The target is a cyclic-phosphate processing receiver domain-containing protein from Desulfurobacterium, possibly just one domain of it, and the binder is an 81-residue minibinder. All structures and binding effects described here, however plausible, are computed predictions rather than measurements.

Target sequence: MKLFLDDIHFPPKGFKLIRTVNQLKDFVKKYEDKIEILDLDYDMGMNSVDGGNGIDFLKWLEEAVFTGKLKLNKNLRIVCHSSNTEKRMEMEEIAAGIIAFLRSQK

Starting binder: SLLEDDLFKFDPNEIDEEIKETINIIFGSASAYKQVFKEYEKAGGKNKKILEATLERLKKFIRKYGIKYAILKKERKRQKQ

Computed backbone of the complex, before any changes:
Amino acid sequence: MKLFLDDIHFPPKGFKLIRTVNQLKDFVKKYEDKIEILDLDYDMGMNSVDGGNGIDFLKWLEEAVFTGKLKLNKNLRIVCHSSNTEKRMEMEEIAAGIIAFLRSQK
Amino acid sequence: SLLEDDLFKFDPNEIDEEIKETINIIFGSASAYKQVFKEYEKAGGKNKKILEATLERLKKFIRKYGIKYAILKKERKRQKQ
């Protein structure tokens, strides 16, 4: 399952569009290790009222994974597609830690 | 921003060994995180604050090594092309 978080843009072929961070959290909790790719925007515009921005999502995901509340696919991919370079780099740093943690699980 | 320190230096002729070492470090840090989190859940007062600070340091450490891991994997892919 491939998920695309964006408030306005059209997703790539094969991706399910998710419009808010809280909706994405609900999908991730429901499908867990069946999620193969998370493709994330930072800026959620007006939709940020429902869970915040892409950094808020990644911080929540990090805590959920590190504390064992979520069991994600150890081969999960996280892609960040923000045009805001500073925020995209912060998202990539958090995502790199999550990916490394998942890859390190035995 | 990433600082120029020894964390991000690696021997490109030993890329598979560099990756293996990085994963072992991340595994040890992830294991430590899980152990500290179990104690954090049971703790109260001052000890809980100390354990919370430890968890934060481990989280930042895992992020740094996660970046190193991503860099090493990109380099291995480049060498195989």

The site is mostly helical. One stretch of the target supplies E62, E63, F66 and T67, and another runs from E93 past G97, A100 and F101 to R103, S104 and the chain's end. The binder faces it with its second and third helices. Each variant is compared with the current lead, initially the starting binder.

Can you tell whether I23V/I62V improves or worsens binding? It is predicted to worsen it greatly. Binder V23 rests on target S104, which I23 only grazed, and V62 still meets target F66 and G97. The contacts explain little, though shorter side chains may fill the interface less snugly, and neither mutation can be blamed alone.

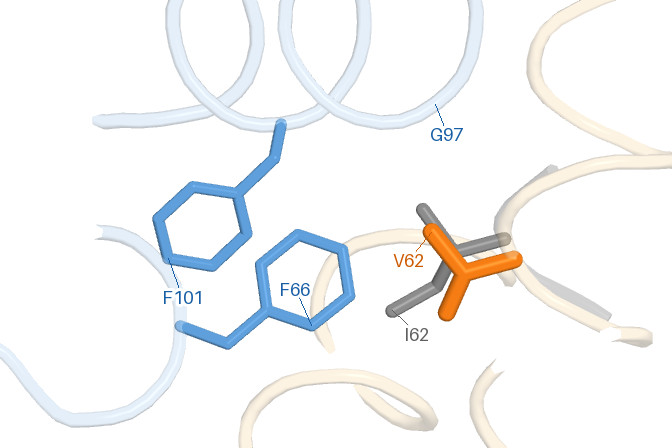
I62V beside F66, G97 and F101, with the old side chain gray, the new one orange and target residues blue. These views use one predicted model apiece and draw its polar contacts as dashes; a bond that most other predictions lack is treated as absent in the text.

True or false: Y33H/R63L would boost affinity. False; predicted affinity falls sharply. In the current lead, Y33 lies against target F66, while R63 forms a salt bridge with target E62 and touches I94. Histidine offers a smaller ring and leucine has no charge, so either could matter. The variant cannot be placed reliably on the target.

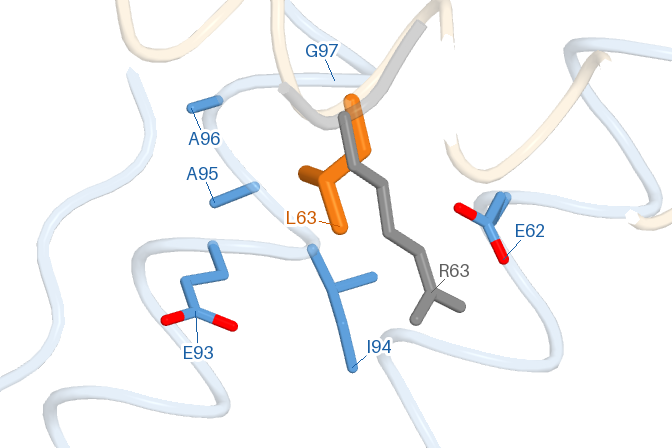
R63L laid onto the earlier pose, near target E62, E93 and I94.

Should we expect R63H/Y69E to leave binding intact, or change it? The prediction is a large change for the worse, again without a dependable pose. Short, mostly neutral histidine is unlikely to reproduce R63's salt bridge to target E62. Glutamate might seem suited to target R103, but it removes the Y69 ring that lay against that residue. Their separate effects are unknown.

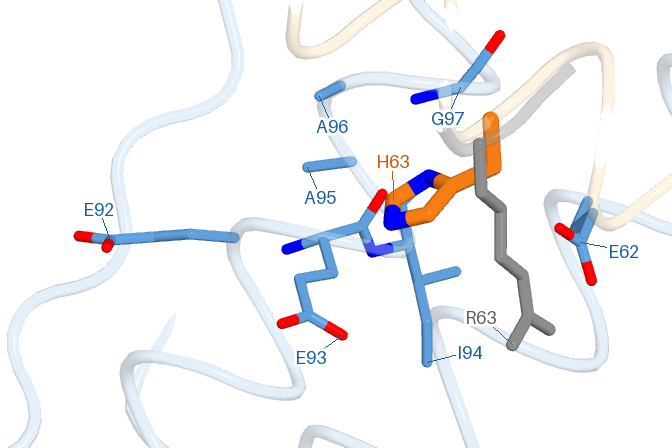
R63H laid onto the earlier pose, near target E62, E93 and I94.

Does G66N make this a weaker binder? Yes, far weaker in the model. Binder G66 just brushes target A96, G97 and A100, small residues that let a helix come close. With asparagine, no convincing pose emerges, which suggests there is little room for a side chain here.

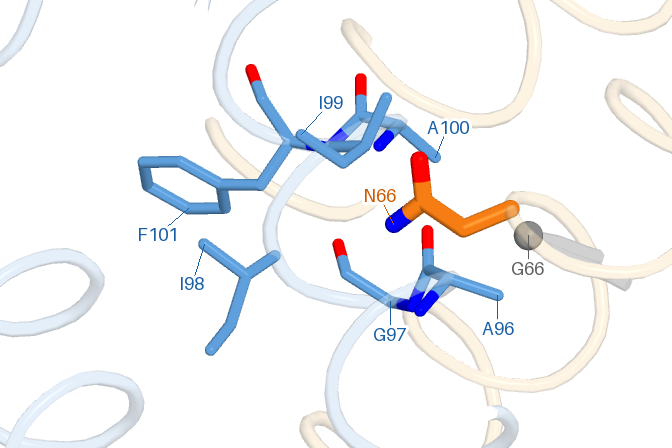
G66N laid onto the earlier pose, facing target A96, G97 and A100.

Does A30N improve or worsen binding? It worsens predicted binding. Binder N30 touches target F101 as alanine did, but binder K34 loses its own contact with that ring. A larger, polar side chain may sit less comfortably against the aromatic surface in this design.

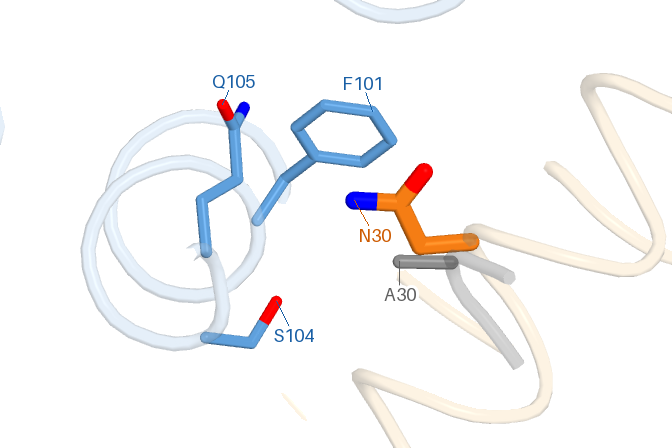
A30N beside target F101, S104 and Q105.

True or false: S1L/Y33T would raise affinity. False; computed affinity drops a long way. Binder position 1 has no lasting target contact as either residue, whereas T33 gives up the hold that Y33 had on target F66. The pose moves, separating binder F27 from target S104 and binder K34 from target F101. The missing ring is the likelier cause, though it is not tested alone.

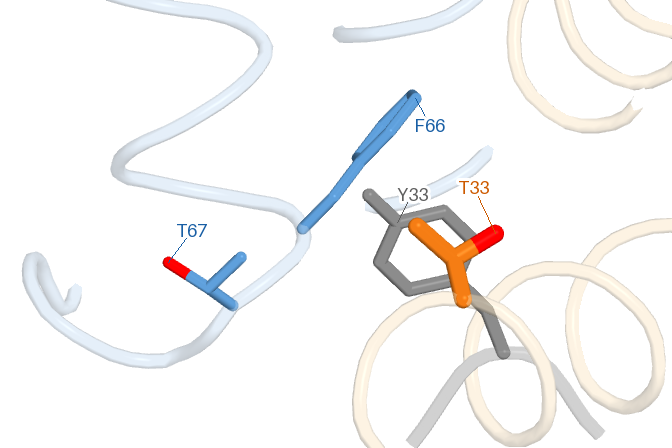
Y33T near target F66 and T67.

Would I23L/F27Y leave binding intact, or change it? It changes predicted binding for the better. Where I23 only skimmed target R103 and S104, L23 settles against both and against A100. Y27 keeps the S104 contact and extends to target K106. Binder I26 also gains target F101 as K34 loses it, and binder Y33 gains target T67.

Leucine's different branching and tyrosine's polar tip may both suit this partly polar end of the site, but the credit cannot be divided. The pair carries forward as the current lead.

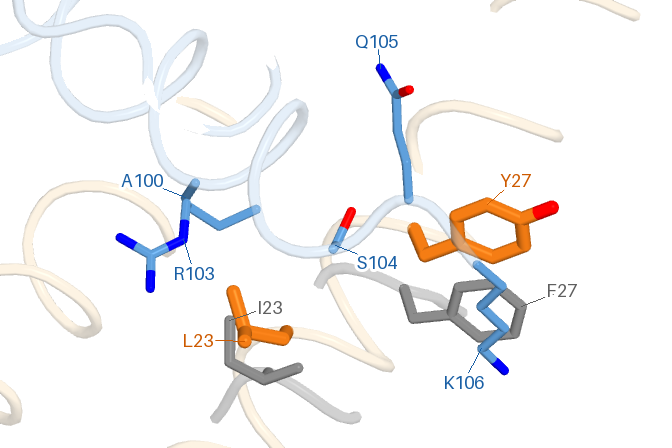
I23L/F27Y beside target A100, R103, S104 and K106.

Does F37Y/K59W weaken binding? Yes, severely, according to the prediction. Binder F37 rested on target T67, and binder K59 lay along target E62. Both replacements add bulk, and tryptophan removes a positive charge from an acidic neighborhood. Crowding or charge could be responsible, but the modelled placement is too uncertain to tell.

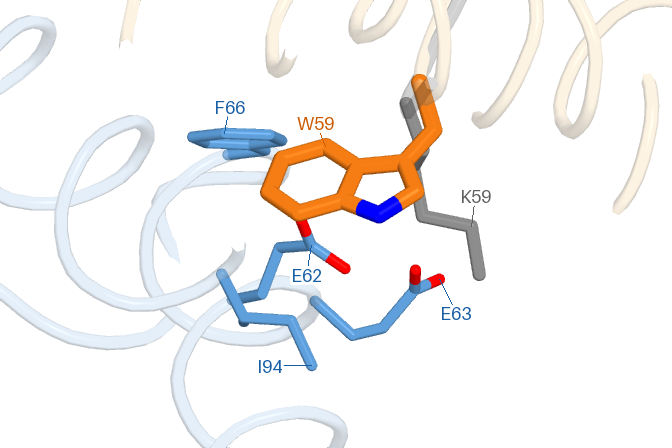
K59W laid onto the earlier pose, near target E62, E63, F66 and I94.

Can you tell whether Y33K/K73E helps or harms binding? It is predicted to harm it. In the current lead, Y33 hydrogen-bonds to target E63 and touches F66 and T67; K33 keeps only E63, through a salt bridge. E73 ends the like-charge encounter with target R103 but finds no steady partner. Binder F37 also loses target T67, and binder I62 loses target G97. Better charge matching apparently fails to repay the lost packing.

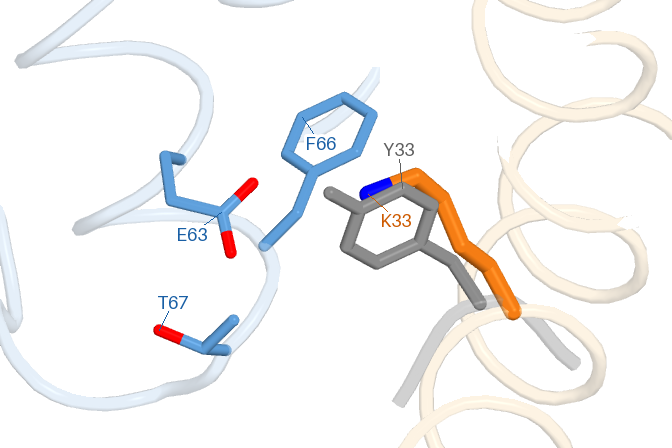
Y33K beside target E63, F66 and T67.

True or false: L23G would strengthen binding. False; modelled affinity goes down. Leucine spanned target A100, R103 and S104, while glycine hardly reaches S104, and binder Y27 loses S104 too. The leucine probably both covers this patch and steadies its neighbor, and glycine may loosen the helix as well.

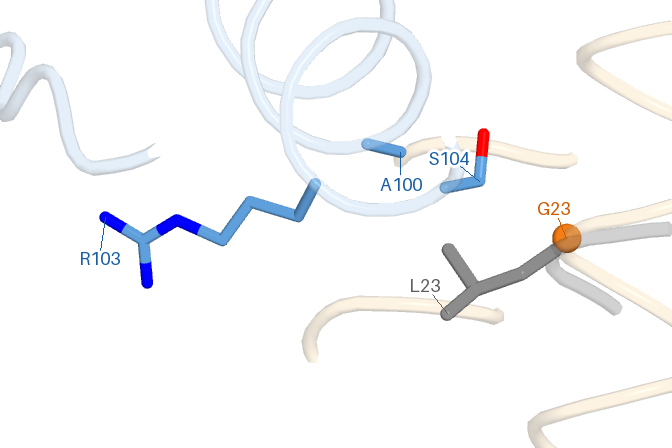
L23G opposite target A100, R103 and S104.

Should we expect A30N, now alongside L23 and Y27, to change binding? Predicted binding stays about the same. N30 again touches target F101, while binder Y33 loses target T67. The contact between binder K34 and F101 that asparagine cost earlier is already absent, which may be why the same mutation is tolerated here.

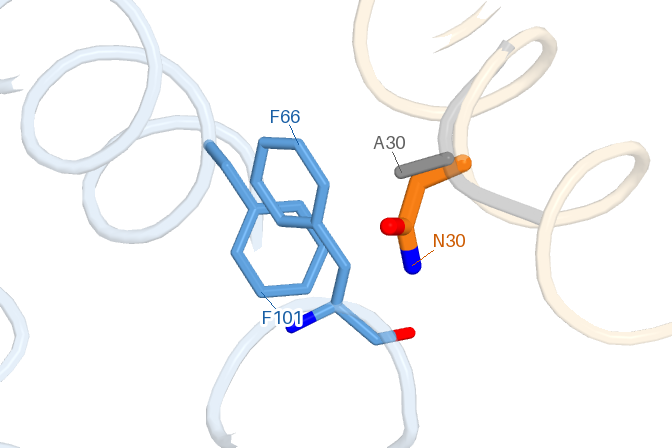
A30N near target F66 and F101.

Does R63I make the binder weaker? Yes, predicted binding is much weaker, and no trustworthy pose remains. Arginine paired with target E62 while lying across E93 and I94. Isoleucine is hydrophobic but has neither the reach nor the charge. This single mutation shows that losing R63 can be costly by itself, consistent with the earlier leucine and histidine variants.

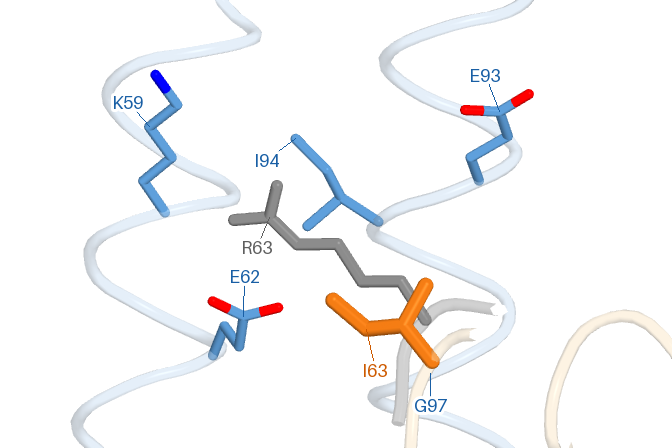
R63I laid onto the earlier pose, near target E62, E93 and I94.

Does Y69R improve or worsen binding? It worsens it in the model. Arginine still touches target A100 and R103, as tyrosine did, but brings a positive charge close to R103. Repulsion, perhaps together with the loss of a flat ring, is the likely reason.

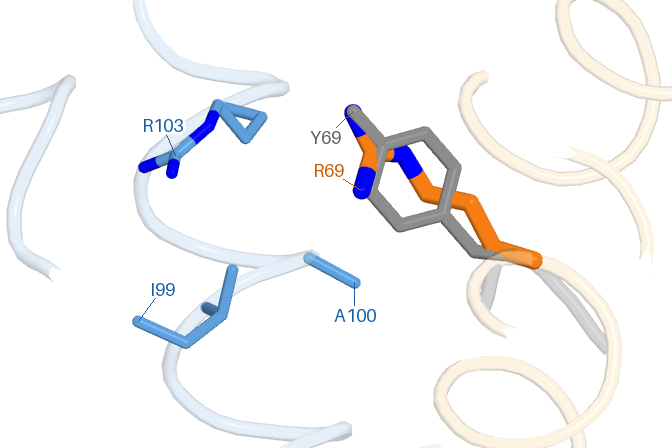
Y69R beside target I99, A100 and R103.

True or false: K34E would increase affinity. False; predicted affinity stays roughly level. Binder position 34 leans on target T67 as either lysine or glutamate. Since reversing the charge matters so little, this contact probably depends on the side chain's carbon stem more than its tip.

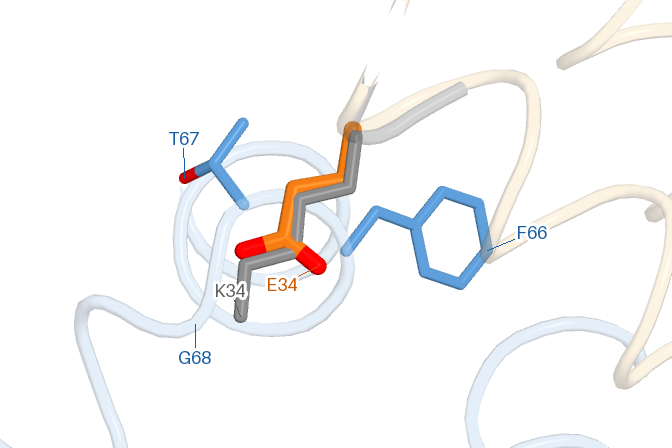
K34E near target F66, T67 and G68.

Will K34F/Y69F leave binding intact, or change it? It is expected to leave it largely intact. F34 keeps target T67, and F69 keeps target A100 and R103, suggesting that the ring at 69 matters more than its hydroxyl. Elsewhere, binder F8 gains a backbone hydrogen bond to target R103, and binder F10 reaches target K74 and N75. Binder K73 no longer crowds R103. These additions bring no clear gain, so the current lead stays.

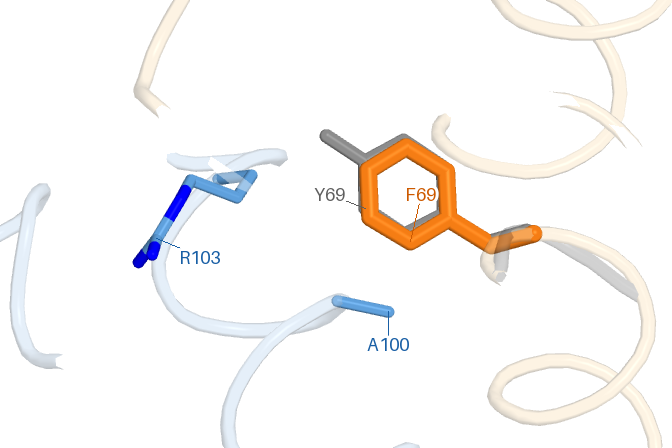
Y69F beside target A100 and R103.

Does L23K weaken binding? Yes, the prediction is weaker binding. Lysine gives up leucine's contacts with target A100 and S104 and only grazes R103, which shares its charge. Binder K34 regains target F101, but binder I26, Y33 and Y69 lose target F101, T67 and A100, respectively. As with glycine, leaving this patch uncovered seems to disturb the neighbors.

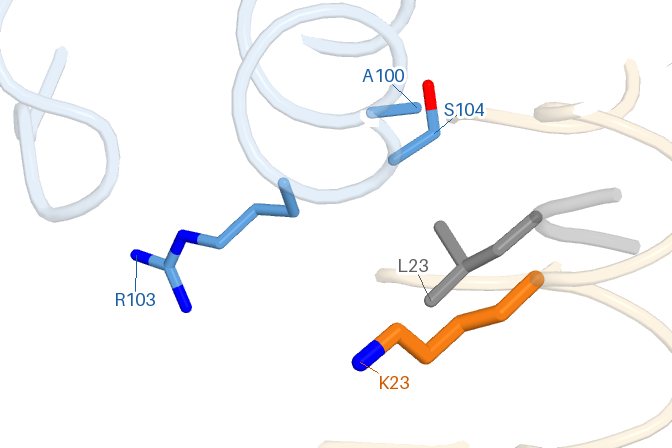
L23K near target A100, R103 and S104.

Can you tell whether A30G improves or worsens binding? It improves predicted binding. Glycine makes only faint contact with target F101, where alanine pressed against it. Binder I26 gains target S104 and binder K34 gains target F66, although binder L23 loses target A100. Removing the methyl group may let the helix settle more comfortably over F101, fitting asparagine's failure to help in either setting. A30G joins the current lead.

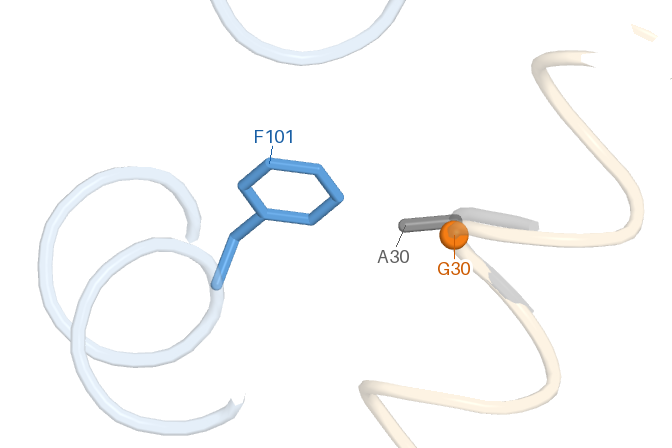
A30G facing target F101.

True or false: I26V would boost affinity. False; computed affinity is about unchanged. Valine keeps isoleucine's contacts with target A100, F101 and S104, while binder L23 gains target A100 and binder I67 gains target A96. A slightly smaller branched side chain seems sufficient here, but with no clear advantage it is not carried forward.

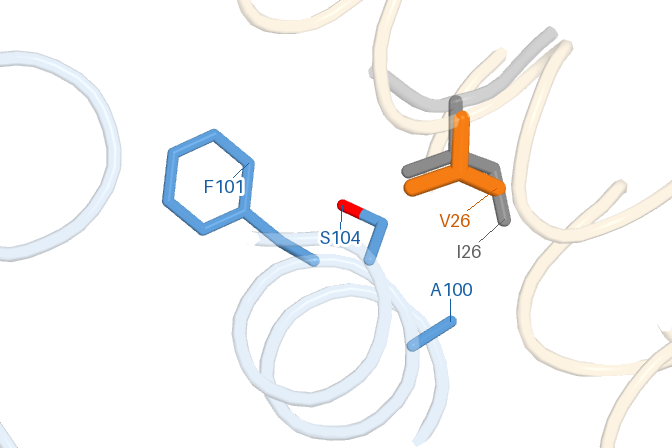
I26V beside target A100, F101 and S104.

The best design overall is therefore the starting binder with I23L/F27Y/A30G. It is predicted to bind far better than the start, and its interface is modelled with confidence.

Final binder: SLLEDDLFKFDPNEIDEEIKETLNIIYGSGSAYKQVFKEYEKAGGKNKKILEATLERLKKFIRKYGIKYAILKKERKRQKQ

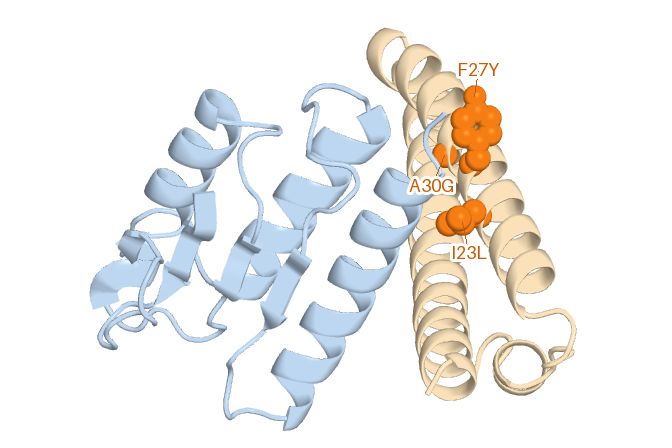
The final complex, with the target pale blue, the binder pale orange and the side chains that differ from the start as orange spheres.

What does this target want from a binder? The predictions favor arginine at binder position 63, bridging to target E62 and lying across E93 and I94. They favor glycine at binder positions 66 and 30, opposite the target's A96–A100 surface and F101 ring. Around target A100, R103 and S104, they favor leucine at 23, isoleucine or valine at 26, and an uncharged aromatic ring at 69, with binder Y27 reaching toward target K106.

Binder Y33, which covers target F66 and hydrogen-bonds to E63, looks worth keeping, as do binder F37, K59 and I62, though all were changed only in pairs. Position 34 appears forgiving. The predictions argue against replacing R63 with a shorter, uncharged residue, adding bulk at 66, stripping the side chain from 23, or putting a positive charge at 23 or 69 beside target R103.